# How a small helical protein meets a bacterial winged helix-turn-helix regulator

A phenylalanine on an exposed loop gives this site its character. Aromatic side chains usually prefer to be covered, so a partner that lays its own side chains over this one has a natural foothold. Around it lies a surface rich in acidic residues, with one arginine among them. The target is a winged helix-turn-helix transcriptional regulator from Bacteria, a family best known for binding DNA.

Target sequence: MKVKLLELTENNNHPFGNVLGREVFKRLQNVVDSNPGCKSFEISLEGIVATDSSFPRESVIALAKQLCGEKYFFITDVSSTDLIDNWDYAAIAKQQSMIVVLAGGVRVIGPEAKSSTKALLDVVLGRNGVSTANVAKSLNISVQNASTRLKKLSSEGVIMRSEVSSPTGGIEFIYSGPNISA

The binder is a minibinder, a small protein built here from helices.

Starting design: LKEITDQALEIIEDSIGLGARKKLTDEETIEKFKITISYFLEQQGHPDAPLLFEIFLAIFKVKLREFRARQ

Backbone model:
Amino acid sequence: MKVKLLELTENNNHPFGNVLGREVFKRLQNVVDSNPGCKSFEISLEGIVATDSSFPRESVIALAKQLCGEKYFFITDVSSTDLIDNWDYAAIAKQQSMIVVLAGGVRVIGPEAKSSTKALLDVVLGRNGVSTANVAKSLNISVQNASTRLKKLSSEGVIMRSEVSSPTGGIEFIYSGPNISA
Amino acid sequence: LKEITDQALEIIEDSIGLGARKKLTDEETIEKFKITISYFLEQQGHPDAPLLFEIFLAIFKVKLREFRARQ
């Protein structure tokens, strides 16, 4: 579901500081708790002109950290690189990587990822849901290697994992990135 | 006042760290801090905001100098 950060700040287009951050954390948590069937939350920064690092660290990023592996959060509608830089610094401080959707692609903010992780992310982000087998084939790696790496990324909240019933009767995991809803 | 000061000190620390991460000059770091602290003080609506700005800017410059001395 799409969540407009500007609404959670009561139309404050420059939310700054950890006190407002913690207030917005509670409001965002209430949105999540009111939608228990929703697993994916698009956090739209539409109308946000600026933040510091403290505000997102204590709000959006703190909740994403708390719920990583259970609920998936990604960021959209970022207006400037200065805003991304503040959110990146906040994500590093919280030790929580997140995806920012940009007009020209995606950026992962937070702690630095290995180059092998980037290749894996490109496969997951380039499709609308992929199986472990699809990823293994695309990267020319073992299914076991792909499974380990995908489970790690999903448990860290960078990608989303879904369970589906296999035609052969087992459980199949499908991995996906940002899915911008209407 | 104490809560505003505590938040401003966090903003000061974060602004120095971000400036170092982006490899900004001291002048660039100070100018970005001025903008940041002005937004924060505007949000607070404190009647002494102009005085608080000068106090936090002075503290920022001292802490930035201390940070650079450790480089």
């Amino acid at each position: 579901m799409k969540v407009k950060l500007l609404e959670l700040t009561e139309n404050n287009n420059h939310p700054f500081g950890n006190v407002l951050g913690r207030e917005v954390f509670k409001r965002l948590q209430n949105v999540v708790d009111s939608n228990p069937g929703c697993k994916s939350f698009e956090i739209s920064l539409e109308g946000i002109v600026a933040t510091d690092s403290s505000f997102p660290r204590e709000s959006v990023i703190a909740l994403a950290k708390q719920l990583c592996g259970e609920k998936y959060f990604f960021i959209t509608d970022v207006s400037s690189t200065d805003l991304i830089d503040n959110w990146d610094y906040a994500a590093i401080a919280k030790q929580q990587s997140m995806i920012v959707v940009l007009a020209g692609g995606v950026r992962v903010i937070g702690p630095e990822a290995k180059s092998s992780t980037k290749a894996l992310l490109d496969v997951v982000l380039g499709r609308n849901g992929v199986s472990t087998a699809n990823v293994a084939k695309s990267l020319n790696i073992s299914v076991q290697n792909a499974s380990t790496r995908l489970k790690k990324l999903s448990s860290e909240g960078v990608i989303m994992r879904s369970e589906v019933s296999s035609p052969t009767g087992g459980i199949e995991f499908i991995y996906s990135g940002p899915n911008i809803s209407a | 006042l104490k809560e505003i000061t505590d938040q401003a000190l966090e903003i000061i620390e974060d602004s120095i760290g971000l400036g170092a991460r982006k490899k900004l000059t001291d002048e660039e770091t100070i100018e970005k801090f001025k903008i940041t602290i002005s937004y924060f003080l505007e949000q607070q609506g404190h009647p002494d905001a102009p005085l608080l700005f000068e106090i936090f800017l002075a503290i920022f410059k001292v802490k930035l100098r201390e940070f650079r001395a450790r480089q």

Every structure and every verdict on binding below was computed by structure prediction; none was measured in a laboratory.

In the starting model, two binder helices made the contacts. Helix 1 ran past the target's V19, S53, R57, D85, D88 and Y89. Helix 2 covered the loop phenylalanine, F16, and reached N12, H14, A50 and D82. Each candidate below changed one or two binder residues in the working design, meaning the best version so far. A substitution was kept only if the model favored it.

## The edge of helix 2, and helix 3

The first candidate was E42Q + V62E. The binder's E42, on helix 2, only grazed the target's H14, and V62, on helix 3, had no lasting contact with the target. The model rated this candidate more likely to bind than the starting design, so both substitutions were carried forward. Q42 still only grazed H14, and E62 touched nothing on the target. Elsewhere, the binder's E10 now also rested against the target's S54. These contacts do not explain the gain, and the pair was never separated.

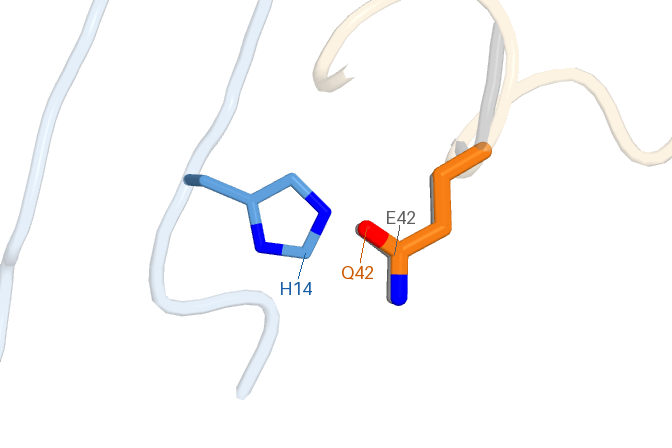
E42Q on the binder, near the target's H14, with the old side chain in gray, the new one in orange and the target in blue. In every panel, a dashed line is a polar contact in that particular model; the text counts only contacts that most of the models share.

## The end of helix 1, beside D85, D88 and Y89

Next came R21W + K22E. The binder's R21 formed a salt bridge, a pairing of opposite charges, with the target's D88 and lay against Y89 and I92. Its neighbor K22 paired in the same way with D85. With both replaced, the design was far less likely to bind, by the model, and the working design stayed as it was. The variant could not be placed on the target with any certainty, so it has no new contacts to describe. A likely reason is charge: two positive residues facing acidic ones were lost, and one became negative. The pair does not show which mattered more.

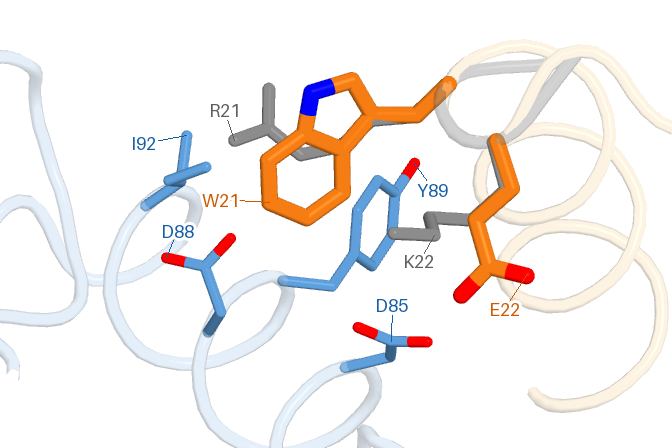
R21W and K22E, laid onto the earlier design's pose, with the target's D85, D88, Y89 and I92.

G17V altered a binder glycine on the same helix that made only a slight contact with the target's Y89. The model judged the valine version far less likely to bind, and it was dropped. V17 did settle against Y89, and two polar contacts appeared: D14 hydrogen bonded to S54, and K22 formed a salt bridge with D82. In exchange, Q7 lost its hydrogen bond to the backbone of N18, E10 its contact with S54, and R21 its contact with I92. Perhaps the bulkier side chain disturbed the fit of the helix around it.

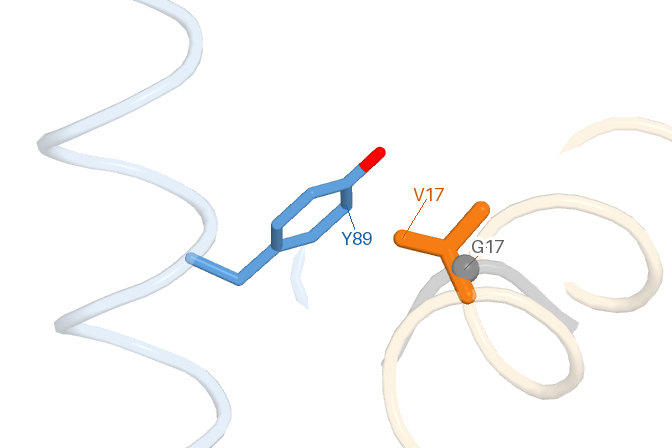
G17V on the binder, beside the target's Y89.

## Along helix 1, from R57 to V19

D14P replaced an acidic residue in the middle of the binder's helix 1. D14 formed a salt bridge with the target's R57 and touched S53 and Y89. Far less likely to bind, by the model, was the verdict, and D14 was retained. P14 kept only the contact with Y89. The backbone of E10 gained a hydrogen bond to S54, while E3 lost its contact with V19 and Q7 lost its hydrogen bonds to the backbone of N18 and V19. Proline carries no charge to pair with R57, which may account for part of the drop.

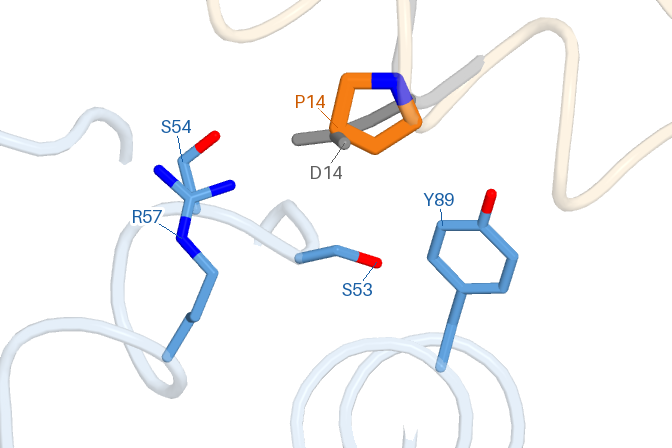
D14P on the binder, with the target's S53, S54, R57 and Y89.

E3F took the changes to the start of helix 1, where the binder's E3 lay against the target's V19. By the model, this version was far less likely to bind, and E3 stayed. No trustworthy placement came out of the prediction. The result is not obvious from the contacts, since a greasy phenylalanine might have been expected to suit a valine.

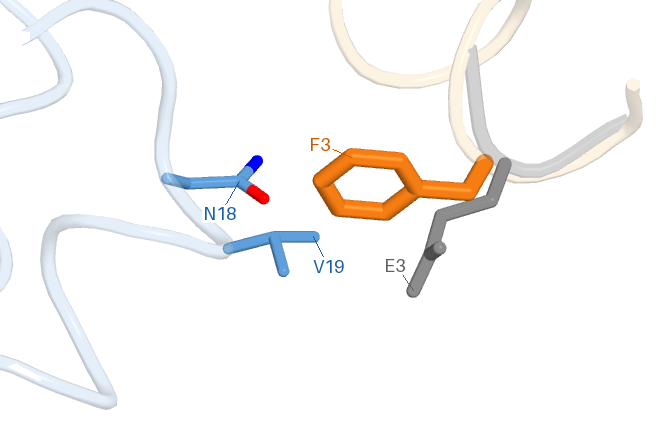
E3F, laid onto the earlier design's pose, near the target's N18 and V19.

## R57, the F16 loop and D82

E10S + Y39Q changed both binder helices at once. E10 formed a salt bridge with the target's R57, hydrogen bonded to N18 and rested on S54, although it also sat near the like-charged E58. On helix 2, Y39 lay against H14, F16 and A50. The model considered the double change far less likely to bind, and neither substitution was adopted. Its pose was too uncertain to read. Serine cannot pair with R57 and glutamine has no aromatic ring to set against F16, so either loss could be to blame.

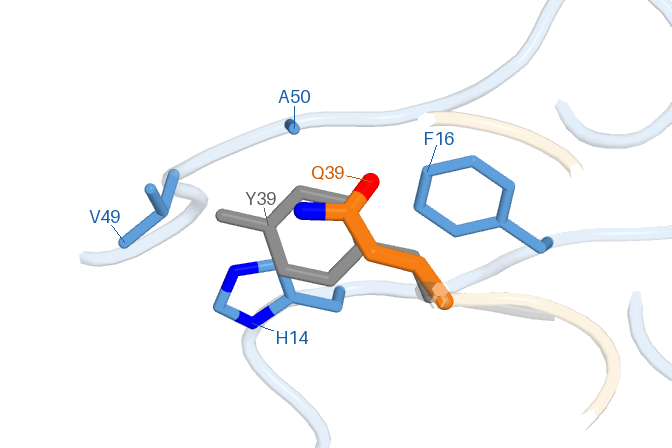
Y39Q on the binder, with the target's H14, F16, V49 and A50.

E10R then changed position 10 alone, swapping the binder's negative charge for a positive one. At stake were the same contacts with the target's R57, N18 and S54. The outcome was less likely to bind, by the model, though the drop was smaller than for the previous candidate, and E10 remained. R10 now stood close to R57, arginine facing arginine. D14 gained a hydrogen bond to S54, and Q7 lost its bond to the backbone of N18. Repulsion in place of attraction is the simplest reading.

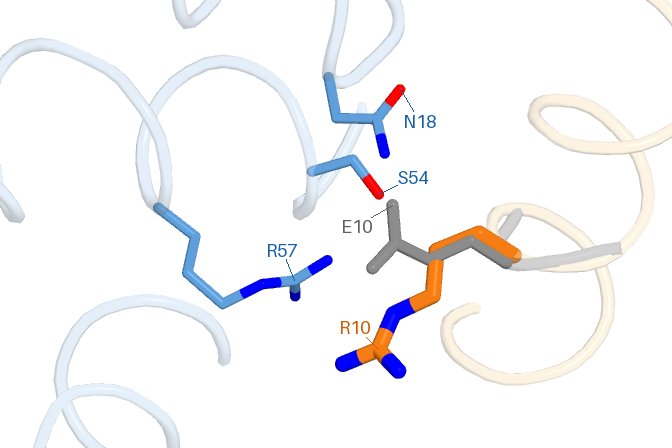
E10R on the binder, with the target's N18, S54 and R57.

K32E reversed a charge on helix 2, where the binder's K32 formed a salt bridge with the target's D82. This made binding far less likely, by the model, and the lysine was kept. The prediction offered no dependable pose. A glutamate here would probably set negative against negative, which fits the result.

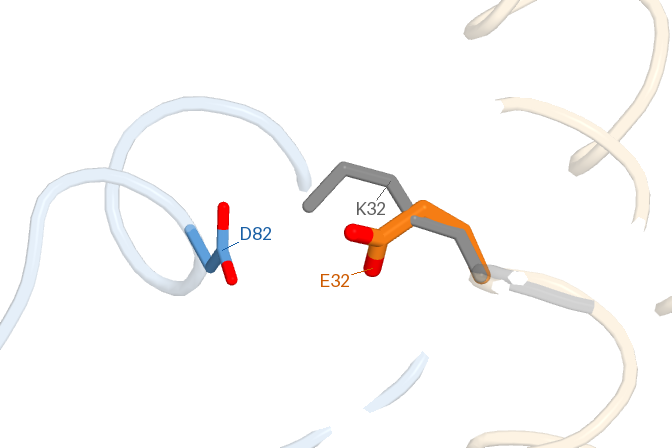
K32E, laid onto the earlier design's pose, facing the target's D82.

## D88 and the F16 loop, across both helices

R21T returned to the binder arginine that paired with the target's D88 and lay against Y89 and I92. The model again called the change far less likely to bind, and R21 held its place. T21 still touched Y89 and I92, but it had no charge to offer D88. K22 formed a salt bridge with D88 instead, I11 came to rest on F16, and D14 hydrogen bonded to S54. Meanwhile, E3 lost V19 and Q7 lost its hydrogen bonds to the backbone of N18 and V19. The missing positive charge at position 21 is a reasonable suspect, even with K22 partly standing in.

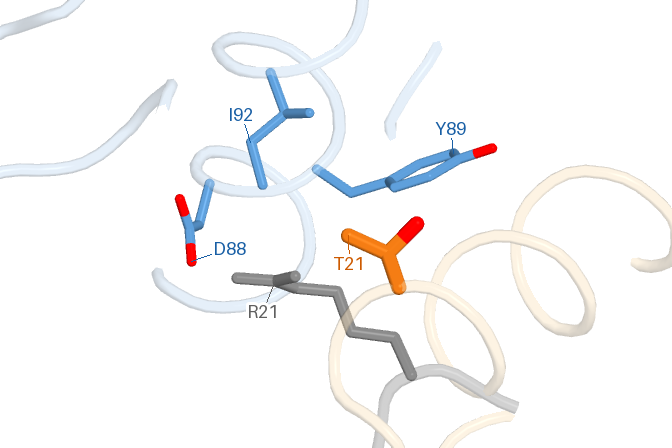
R21T on the binder, with the target's D88, Y89 and I92.

I11L + Q43G paired a helix 1 residue with one on helix 2. The binder's I11 made only light contact with the target's D52 and S54. Q43 did more: it hydrogen bonded to N12 and to the backbone of F16, and lay against F16 itself. Together the substitutions left the design less likely to bind, by the model, and both were set aside. L11 rested more firmly on D52, G43 only brushed H14, and E10 lost its contact with S54. Glycine has no side chain with which to replace glutamine's bonds, a plausible cause, though the pair leaves the share of each change open.

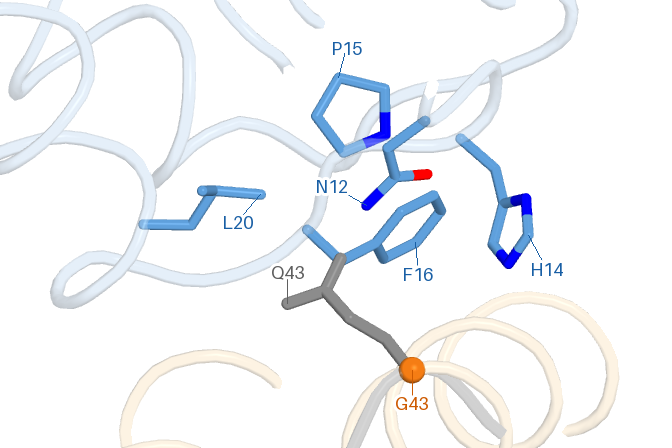
Q43G on the binder, with the target's N12, H14, P15, F16 and L20.

R21K + Y39N touched two positions already met. R21 held the salt bridge to the target's D88 and the contacts with Y89 and I92, while Y39 covered H14, F16 and A50. Once more the model found the result far less likely to bind, and the working design was unchanged. No reliable contacts could be read from the new model. Lysine keeps the positive charge, whereas asparagine gives up the aromatic ring, so the loss at position 39 may weigh more, but the pair cannot prove it.

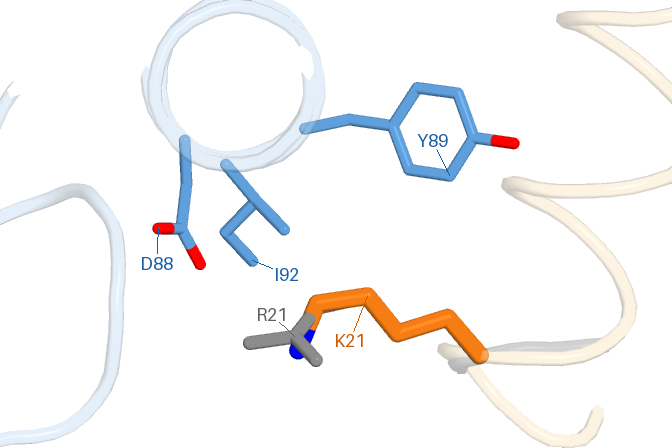
R21K on the binder, with the target's D88, Y89 and I92.

L18G + F40L trimmed two hydrophobic side chains. The binder's L18 lay against the target's D85, N86 and Y89, and F40 against F16. Trimmed this way, the binder was far less likely to bind, by the model, and both residues were restored. The variant had no settled position on the target. Lost hydrophobic cover is the likely theme, from one side chain or both.

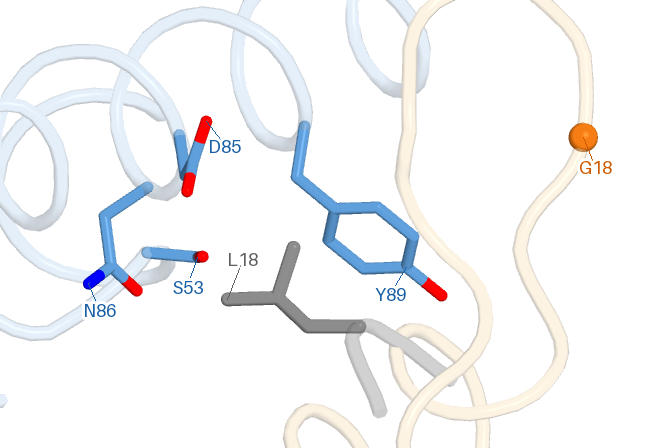
L18G, laid onto the earlier design's pose, with the target's S53, D85, N86 and Y89.

## V19, Y89 and N12

E3Q revisited the start of helix 1 with a much milder change, since glutamine is close to glutamate in size but uncharged. The binder's E3 rested on the target's V19. Even so, the model rated the variant far less likely to bind, and E3 was kept. Q3 still touched V19, and D14 gained a hydrogen bond to S54, but Q7 lost its bonds to the backbone of N18 and V19, and E10 left S54. Both replacements at this position removed a negative charge, yet E3 has no charged partner among its contacts, so the reason stays open.

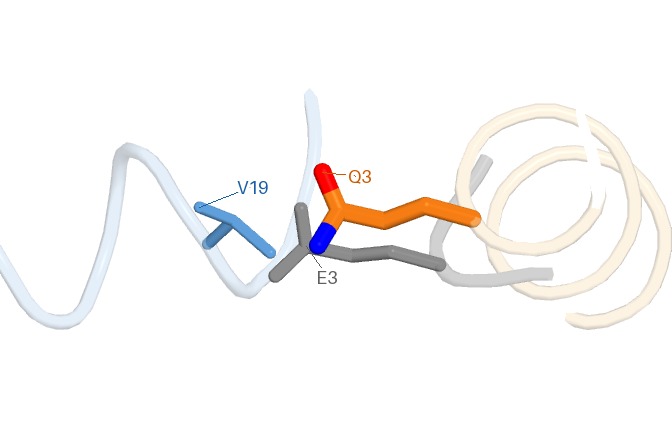
E3Q on the binder, beside the target's V19.

L18Y changed the binder leucine that sat against the target's D85, N86 and Y89, this time on its own. The prediction was far less likely to bind, and leucine stayed. No confident arrangement emerged. Tyrosine is larger and more polar than leucine, and the space here may not admit it.

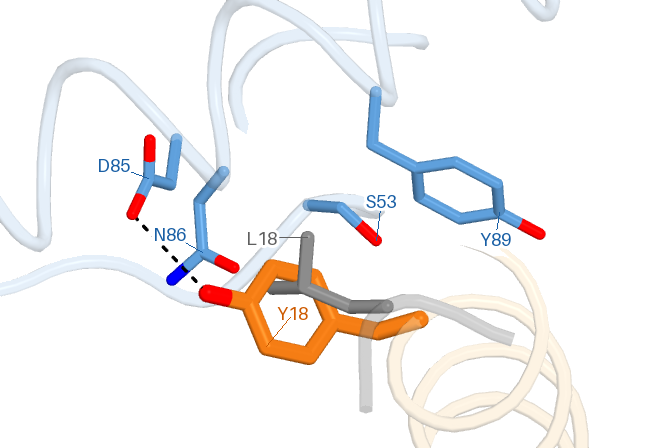
L18Y on the binder, with the target's S53, D85, N86 and Y89.

Q43H singled out the helix 2 glutamine that hydrogen bonded to the target's N12 and the backbone of F16 while also covering F16. With histidine in its place, the binder was far less likely to bind, by the model, and Q43 was kept. Where the variant would sit remained unclear. Histidine can also hydrogen bond, but its ring differs in shape from glutamine's side chain and may not meet both partners.

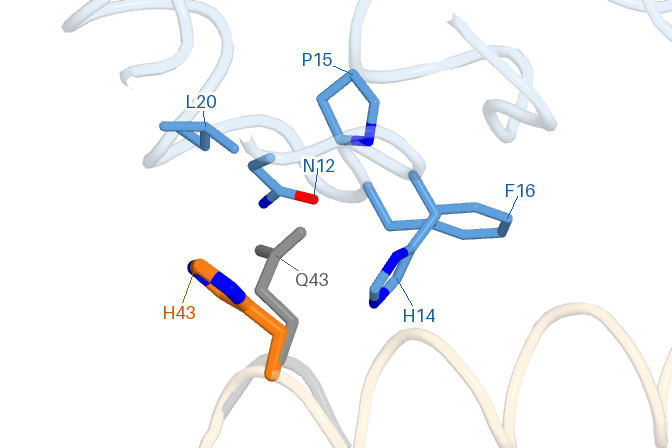
Q43H, laid onto the earlier design's pose, with the target's N12, H14, P15, F16 and L20.

## D52 and the F16 loop

I11M took up the binder residue that had only lightly touched the target's D52 and S54. The model judged this version more likely to bind, and M11 joined the working design. M11 rested on both F16 and D52. One less welcome feature appeared, with the binder's D14 now near the like-charged D52. Methionine's longer, more flexible side chain probably helped it reach the loop phenylalanine.

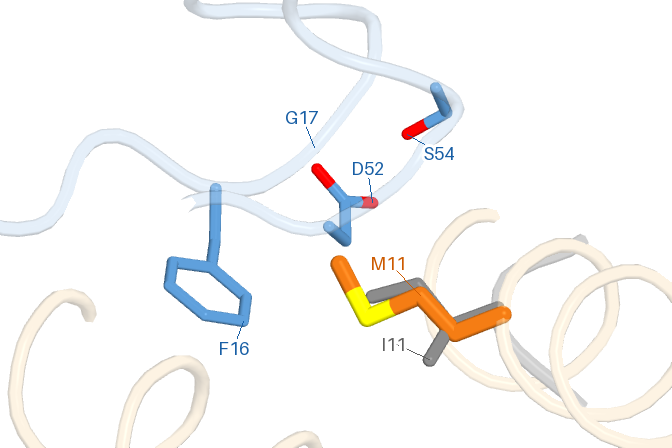
I11M on the binder, with the target's F16, G17, D52 and S54.

L18Y + F40Y was built on that updated design. As before, the binder's L18 covered the target's D85, N86 and Y89, and F40 covered F16. The two tyrosines made the design far less likely to bind, by the model, and were not adopted. The pose was again unresolved. Each change adds a polar hydroxyl to a side chain in a hydrophobic role, which may be the problem; L18Y had already fared badly alone, so the effect of F40Y is unknown.

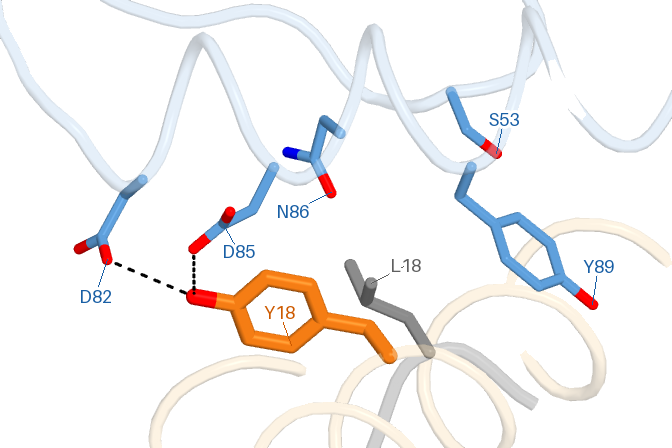
L18Y on the binder, with the target's S53, D82, D85, N86 and Y89.

## The whole interface

The best design overall was therefore the starting protein with E42Q, V62E and I11M.

Final design: LKEITDQALEMIEDSIGLGARKKLTDEETIEKFKITISYFLQQQGHPDAPLLFEIFLAIFKEKLREFRARQ

By the model, it was far more likely to bind than the starting design, and its interface was predicted with confidence.

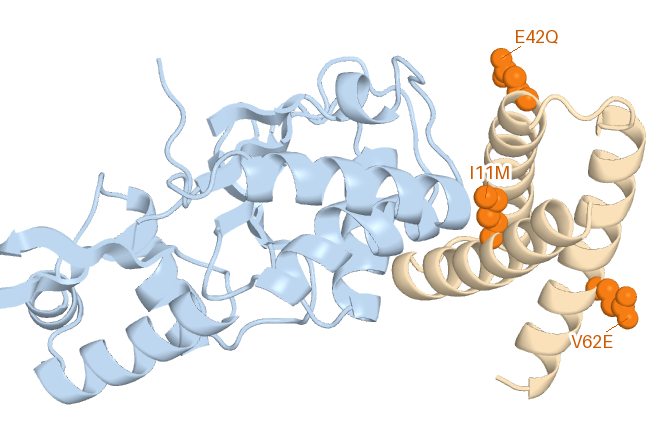
The whole final complex, with the target in pale blue, the binder in pale orange and the side chains that differ from the start as orange spheres.

## What this target wants from a binder

The predictions favor a binder that matches the target's charges. Position 10 should be acidic, to face R57: arginine there was predicted to be worse. D14 pairs with the same arginine, but only proline was tried in its place, and proline also disrupts helices, so the value of its charge is not isolated. Opposite D82, position 32 favors lysine over glutamate. Opposite D88, position 21 favors arginine over threonine; lysine remains uncertain because it was tried only alongside Y39N. K22 suits D85 on charge grounds, but it too was changed only in a pair.

Around F16, the predictions favor close cover. Methionine at position 11 was the one substitution that helped on its own. Glutamine at position 43 looks valuable for its bonds to N12 and the backbone of F16, and histidine was a poor substitute. Y39 and F40 both cover F16 and are sensibly kept, although neither was changed alone. T36 also touches F16 but was never varied.

Beside Y89, position 18 favors leucine over the bulkier tyrosine, and position 17 favors glycine over valine. At position 3, glutamate outperformed both phenylalanine and glutamine for reasons the contacts do not reveal.

The main things to avoid are like charges facing each other, extra bulk where helix 1 lies close to Y89, and the loss of side chains that cover F16. A new contact is not enough by itself: V17 gained one with Y89, yet the predicted binding fell sharply as contacts elsewhere were lost.